Interviewer: The starting design is a nanobody against a protein-L-isoaspartate O-methyltransferase family protein from Lichenihabitans, possibly a single domain of it.

Target: MTWSLPPGIVDRDDPERRSAEATASFLLRLRASGIRDLALLRAMEAVPRAIFVPHRYADLAGRDIALPIGCGQTMPEPSFVASVLEALSCTPQCRVLEVGAGTGYTTAILSRLVRDVVAMERFQDLAIEACARLDRLGITNATIDWEDGLDPHQKLGSFDRIVVHAGLDEAPLSLLGRLAPGGTLIYAENLASTQERRRSQTLMRITLDRDGGPLETAIRPSRLQGACKGRSAVL

Nanobody: EVQLQASGGGLVQAGGSLRLSCAASRSISDFNNMGWYRQAPGKQRELVASILRSNFEYYPDSVKGRFAISRDNAENTVYLQMNSLKPEDTAVYYCNTVSRDGEQFWGQGTQVTVSS

Here is the predicted structure of the unmutated complex.
Amino acid sequence: MTWSLPPGIVDRDDPERRSAEATASFLLRLRASGIRDLALLRAMEAVPRAIFVPHRYADLAGRDIALPIGCGQTMPEPSFVASVLEALSCTPQCRVLEVGAGTGYTTAILSRLVRDVVAMERFQDLAIEACARLDRLGITNATIDWEDGLDPHQKLGSFDRIVVHAGLDEAPLSLLGRLAPGGTLIYAENLASTQERRRSQTLMRITLDRDGGPLETAIRPSRLQGACKGRSAVL
Amino acid sequence: EVQLQASGGGLVQAGGSLRLSCAASRSISDFNNMGWYRQAPGKQRELVASILRSNFEYYPDSVKGRFAISRDNAENTVYLQMNSLKPEDTAVYYCNTVSRDGEQFWGQGTQVTVSS
Repeated sequence: MTWSLPPGIVDRDDPERRSAEATASFLLRLRASGIRDLALLRAMEAVPRAIFVPHRYADLAGRDIALPIGCGQTMPEPSFVASVLEALSCTPQCRVLEVGAGTGYTTAILSRLVRDVVAMERFQDLAIEACARLDRLGITNATIDWEDGLDPHQKLGSFDRIVVHAGLDEAPLSLLGRLAPGGTLIYAENLASTQERRRSQTLMRITLDRDGGPLETAIRPSRLQGACKGRSAVL
Repeated sequence: EVQLQASGGGLVQAGGSLRLSCAASRSISDFNNMGWYRQAPGKQRELVASILRSNFEYYPDSVKGRFAISRDNAENTVYLQMNSLKPEDTAVYYCNTVSRDGEQFWGQGTQVTVSS
């Protein structure tokens, strides 16, 4: 008995065919949301979100929604992740610092777009689980360290791209000092408003020209959780 | 829709100091970038100081240590303190802001002349 079909015969109930169709549907939704970066879409095609969601939410992995994860955290909707990464504007030569690796989903996508990723996660259980996912996917150009990431060790040097997946009350000046000339930093800024303002947050981009001159612009509204300094060991 | 008024230029001897002011017609707390540029006759405009809304400051090597940018949100004013002035600092100085959407606004220039 053979375990393979003859050439030219298609198994319409083939699990790989169903998975490919779900992936195509997911990518069409990203395009419909305005994502145009082809390299990014290919990277997101190669990194199935289902691996990174908690098992009880596996049926929701293909939907454009935020999902709860461990340690009281959330992972953002895929279209938001895609918009952040498109704005980050990576090249294959980039070295990236990622603050707030979470499940490792964005880390895995970045690993397909750049030379290497240094990711940091303040919650120990999240960092451990994210590392395990990267290992299972065979990703060798990304690391996830158990650190808050807001003031990375000087030995790590400078980065071409820095992304912070948490709301901050002000621009992360120590991270900006680690940004190479020609680099881009993205963070989410909590609105310091005149009234009842803790609910608003804006995704900000800082770019440096080749001489290091900074330019800051707003990109879009954001709803990321707040950042905290220090590491957290979850028993 | 944003008006910037630069002032404080003038004639000064080498080694002297000047303080430039740039008054904005709207709250400067809403701008992402504010900066000072200069342009000498026959040369391209160049950045000499920048301050982000986060208070990150940038200076090119030609003025680092001699120039200091600051802002006063209550007065909607950005300042450039220029110390140890040299004849090569002679230029028209312009202030600039960048909105949240990346649109740039420019003030009228103020002449700084440094005599030897």

With each chain numbered sequentially, how does it sit?

Designer: All structures and binding effects here are model predictions, not experimental findings. The nanobody lies along a target strand. In CDR1, N32 and N33 hydrogen-bond to that strand's backbone. In CDR2, S50, L52, F56 and Y58 surround target P214, while R53 forms a salt bridge with target E189. In CDR3, V98 rests against target L215, and R100 hydrogen-bonds to target T202 and, backbone to backbone, A218.

Interviewer: What does N33→A do in CDR1?

Designer: It is predicted to bind far worse. Asparagine hydrogen-bonds to the backbone of target P214 and E216 and touches L215. The alanine variant has no reliable placement, plausibly because the amide anchors the loop.

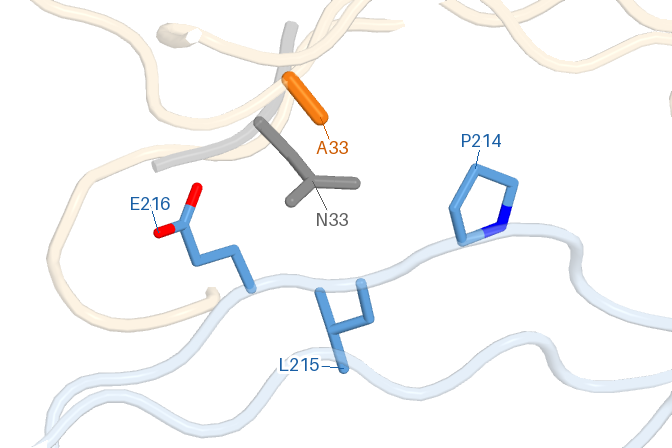
N33→A beside target P214, L215 and E216, with the old side chain gray, the new one orange and target residues blue. Only one of the repeated predictions is pictured each time, with dashes for its possible hydrogen bonds; a bond that most other predictions lack is treated as absent in the text.

Interviewer: And a bigger side chain, N33→F?

Designer: Computed binding drops sharply, and the pose is uncertain. A phenyl ring offers bulk but cannot replace the amide's hydrogen bonds.

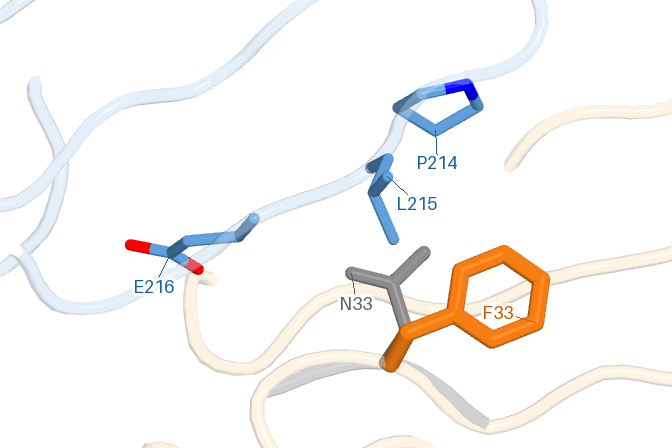
N33→F laid onto the earlier design's pose, near target P214, L215 and E216.

Interviewer: What about N33→L?

Designer: It is far inferior by the score, again without a dependable pose. Leucine is roughly asparagine's size, so filling the space seems insufficient without the polar group.

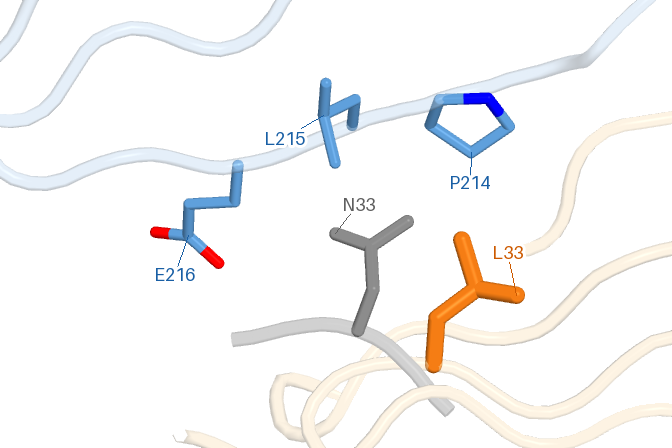
N33→L near target P214, L215 and E216.

Interviewer: How does S54→G fare in CDR2?

Designer: It is predicted to bind worse. Serine only grazes target A171 and L173, yet the variant cannot be placed with confidence. Those contacts explain little; glycine may loosen the loop.

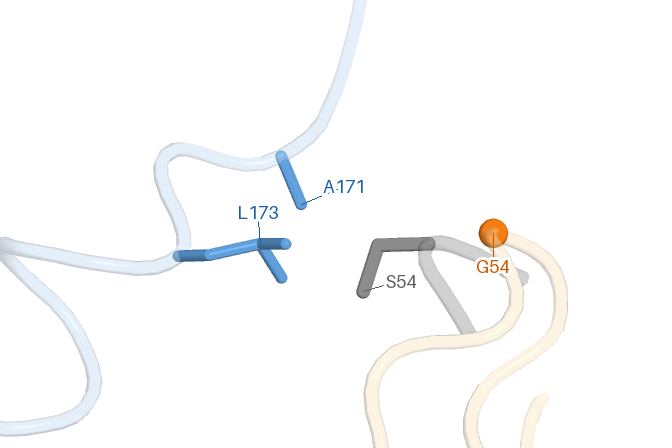
S54→G near target A171 and L173.

Interviewer: And L52→F in the same loop?

Designer: Computed binding falls a long way. Leucine nestles against target I206 and P214, whereas phenylalanine yields no settled pose. The rigid ring probably fits that hydrophobic spot poorly.

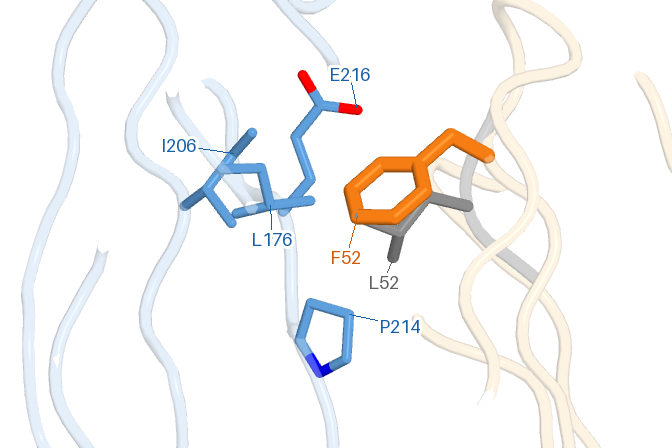
L52→F near target L176, I206, P214 and E216.

Interviewer: What happens with L52→W?

Designer: This variant is also predicted to bind far worse, with its position unresolved. Tryptophan is larger still, consistent with limited room beside target I206 and P214.

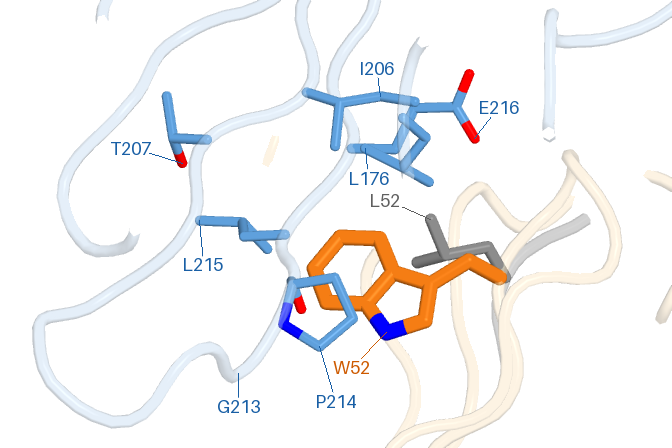
L52→W laid onto the earlier design's pose, near target L176, I206 and P214.

Interviewer: How about Y58→F, also in CDR2?

Designer: Computed binding goes up, and this becomes the running best. The ring still lies across target D211, G212, G213 and P214, though tyrosine's hydrogen bond to the D211 backbone is gone. The ring apparently matters more than the hydroxyl, which may not repay the cost of shedding water.

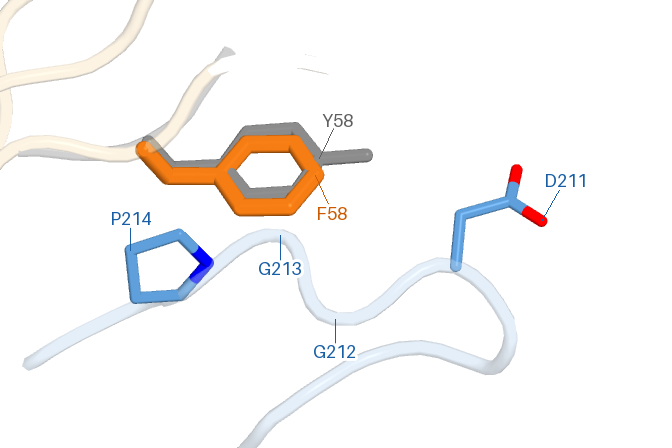
Y58→F beside target D211, G212, G213 and P214.

Interviewer: From there, what does F58→N do?

Designer: It is far inferior by the score, so phenylalanine stays. No trustworthy pose emerges. Glycines leave the target's backbone exposed to a flat ring, and a small amide probably covers too little of it.

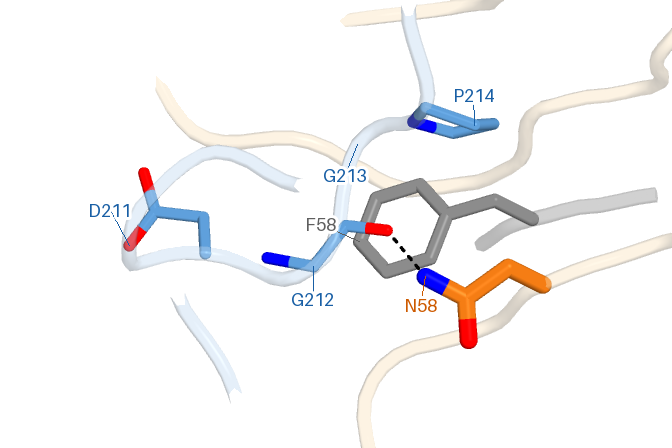
F58→N near target D211, G212, G213 and P214.

Interviewer: Back in CDR1, what about N32→T?

Designer: It is predicted to bind far better and is the new running best. Like asparagine, threonine touches target E216 and hydrogen-bonds to its backbone. The gains appear elsewhere: nanobody R53 adds a hydrogen bond to target Y187 and a salt bridge with E216. The compact, branched threonine may settle the loops into a closer fit.

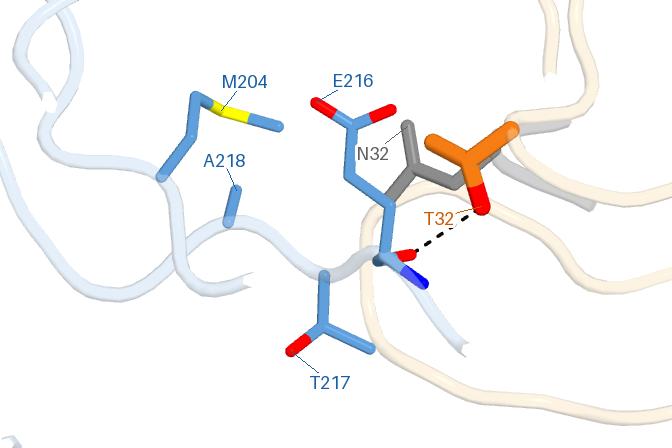
N32→T near target M204, E216, T217 and A218.

Interviewer: What comes of combining I28→L in CDR1 with F56→W and F58→H?

Designer: The variant is superior by the score, and all three changes join the running best. Neither residue at 28 makes lasting target contact. Tryptophan keeps phenylalanine's contacts with target L173 and L176, trading P214 for G177 on the helix. Histidine no longer lies against target D211, but still covers G212 through P214 and hydrogen-bonds to the D211 and G212 backbone. A polar ring plausibly suits that surface, though no single change can take the credit.

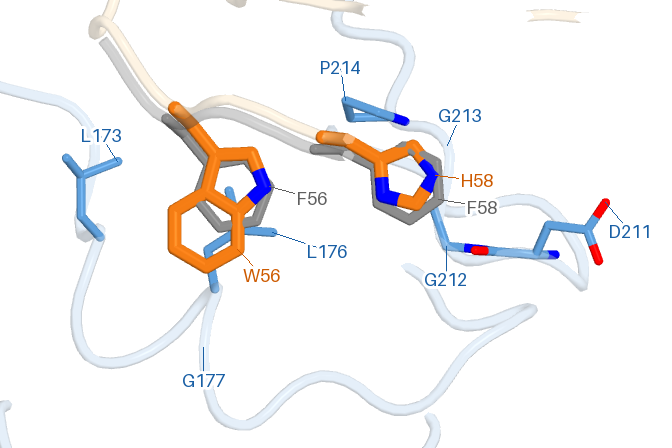
F56→W and F58→H beside target L173, L176, G177 and D211 through P214.

Interviewer: And T32→N with S50→E in CDR2 and S99→T in CDR3?

Designer: Computed binding goes down steeply. Beforehand, T32 bonds to target E216, S50 touches P214 and S99 brushes E216; afterwards, the pose is uncertain. The variant undoes a favorable change and puts a charge beside proline, but the effects cannot be separated.

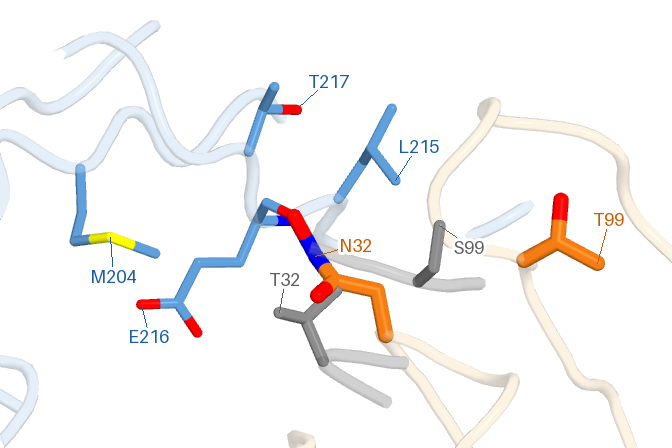
T32→N and S99→T near target M204, L215, E216 and T217.

Interviewer: What about W56→L, H58→N and R100→W together?

Designer: That variant is predicted to bind far worse. Leucine keeps target L173 and L176 but loses G177. Asparagine retains only P214, without histidine's hydrogen bonds. In the running best, R100 touches target M204 and forms a salt bridge with E189. Tryptophan keeps M204 and the backbone bond to A218, and rests against L191 and A218, but forfeits the salt bridge. Nanobody L52 also loses target I206. Any of these losses could contribute.

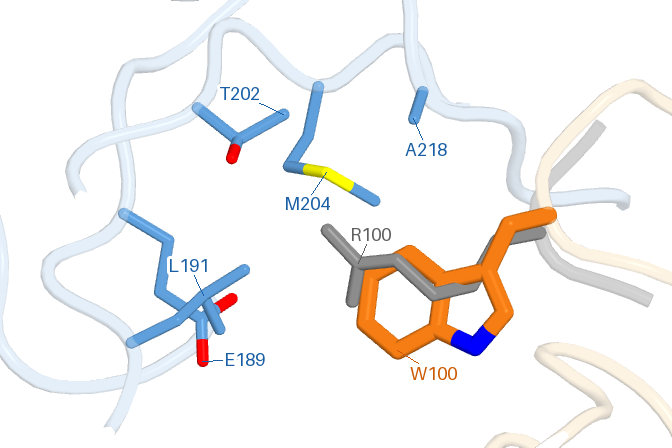
R100→W near target E189, L191, T202, M204 and A218.

Interviewer: How does N33→R compare with the running best?

Designer: It is far inferior by the score. Arginine hydrogen-bonds to the backbone of target G212 and P214, giving up asparagine's hold on E216 and L215, while nanobody L52 parts from target I206. It seems too long to reproduce asparagine's geometry.

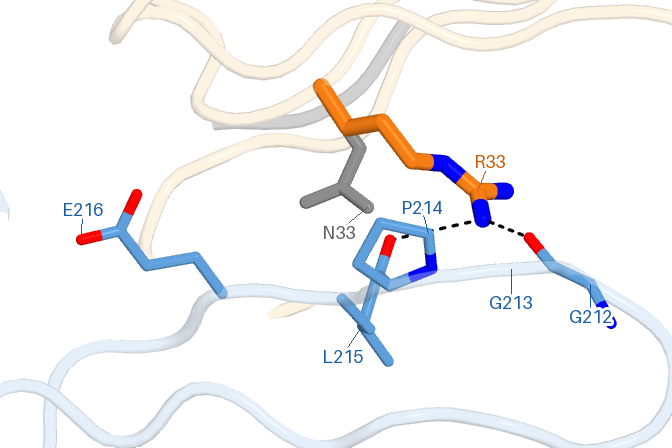
N33→R beside target G212 through E216.

Interviewer: And next door, T32→K?

Designer: Computed binding is much lower, with no convincing pose. Threonine sits against target E216 and bonds to its backbone. Lysine's charge might seem to suit a glutamate, but its long, flexible chain probably cannot reproduce that close fit.

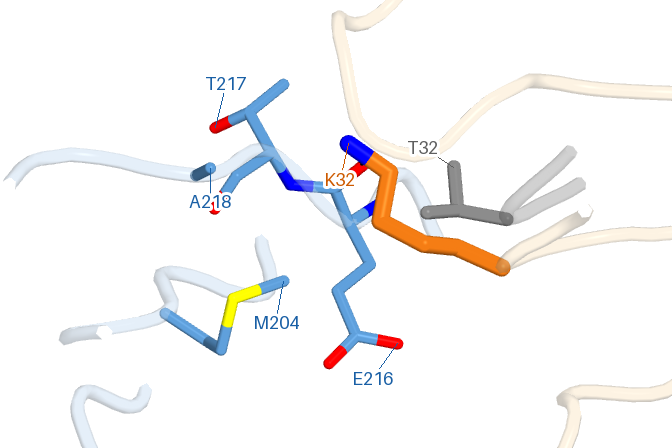
T32→K near target M204, E216, T217 and A218.

Interviewer: What does S54→I do?

Designer: It is predicted to bind far worse. Isoleucine presses against target A171 and L173, which serine only skims, so added contact does not explain the result. Since glycine also fares poorly, serine may support the loop's shape.

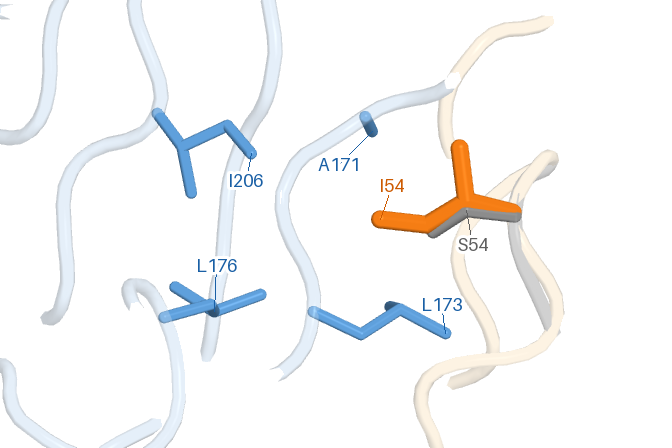
S54→I near target A171, L173, L176 and I206.

Interviewer: In CDR3, what about D101→Y?

Designer: Computed binding is essentially unchanged, and the running best keeps aspartate. Tyrosine leans on target A218, whereas aspartate has only a glancing contact with T217. The position seems peripheral.

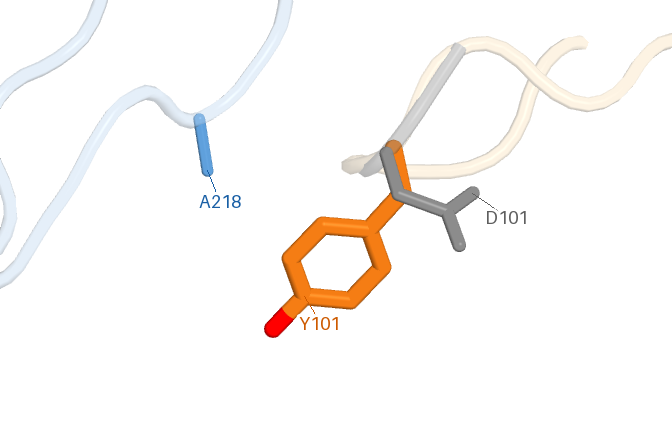
D101→Y beside target A218.

Interviewer: And T32→N, L52→V and D101→L together?

Designer: By the score, the variant is far inferior. Its placement is unreliable, so new contacts cannot be read. It gives up the favored threonine at target E216, and valine may fall short of I206 and P214, which leucine reaches. Position 101 had little contact to lose, but none of these changes is isolated here.

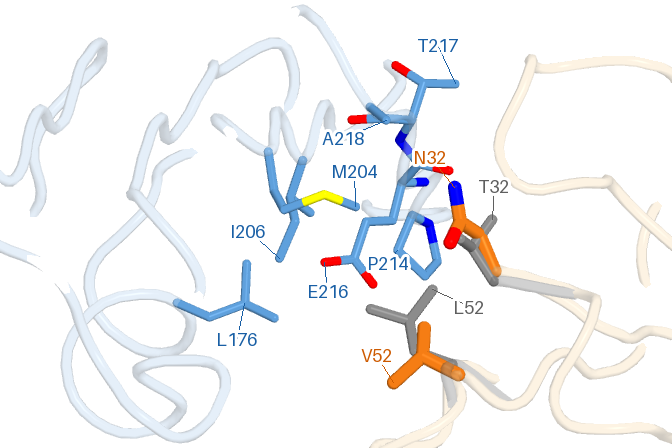
T32→N and L52→V laid onto the earlier design's pose, near target I206, P214 and E216.

Interviewer: Which design is best overall?

Designer: The one carrying I28→L, N32→T, F56→W and Y58→H. It is predicted to bind far better than the start, with a confidently modelled interface.

Final design: EVQLQASGGGLVQAGGSLRLSCAASRSLSDFTNMGWYRQAPGKQRELVASILRSNWEHYPDSVKGRFAISRDNAENTVYLQMNSLKPEDTAVYYCNTVSRDGEQFWGQGTQVTVSS

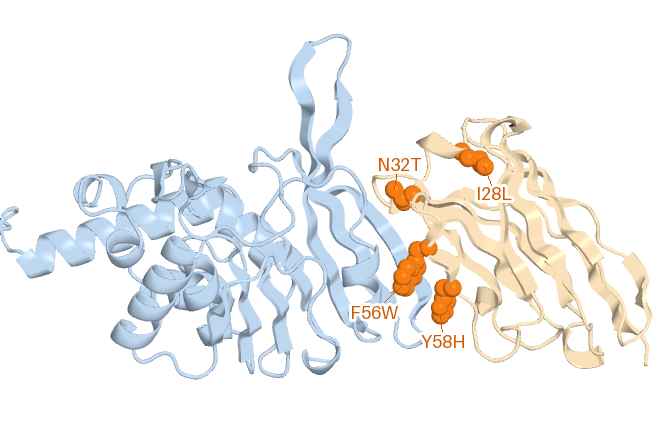
The whole final complex, with the target pale blue, the nanobody pale orange and side chains that differ from the start as orange spheres.

Interviewer: So what does this target want from a binder?

Designer: The predictions favor short polar side chains against the exposed backbone of its P214 to E216 strand: threonine at nanobody position 32 and asparagine at 33. They favor leucine at 52 against target I206 and P214, and a ring at 58 over the target's glycines, with phenylalanine preferred to tyrosine. Histidine there and tryptophan at 56, against the helix, belong to the best combination, though neither is tested alone. Arginines at 53 and 100 meet target E189, with R53 also reaching E216, while S50 and V98 rest against target P214 and L215.

The predictions argue against nonpolar residues at 33, long cationic ones at 32 or 33, large aromatics at 52, asparagine at 58, and glycine or isoleucine at 54. Extra contact alone, as at 54 and 101, brings no predicted gain.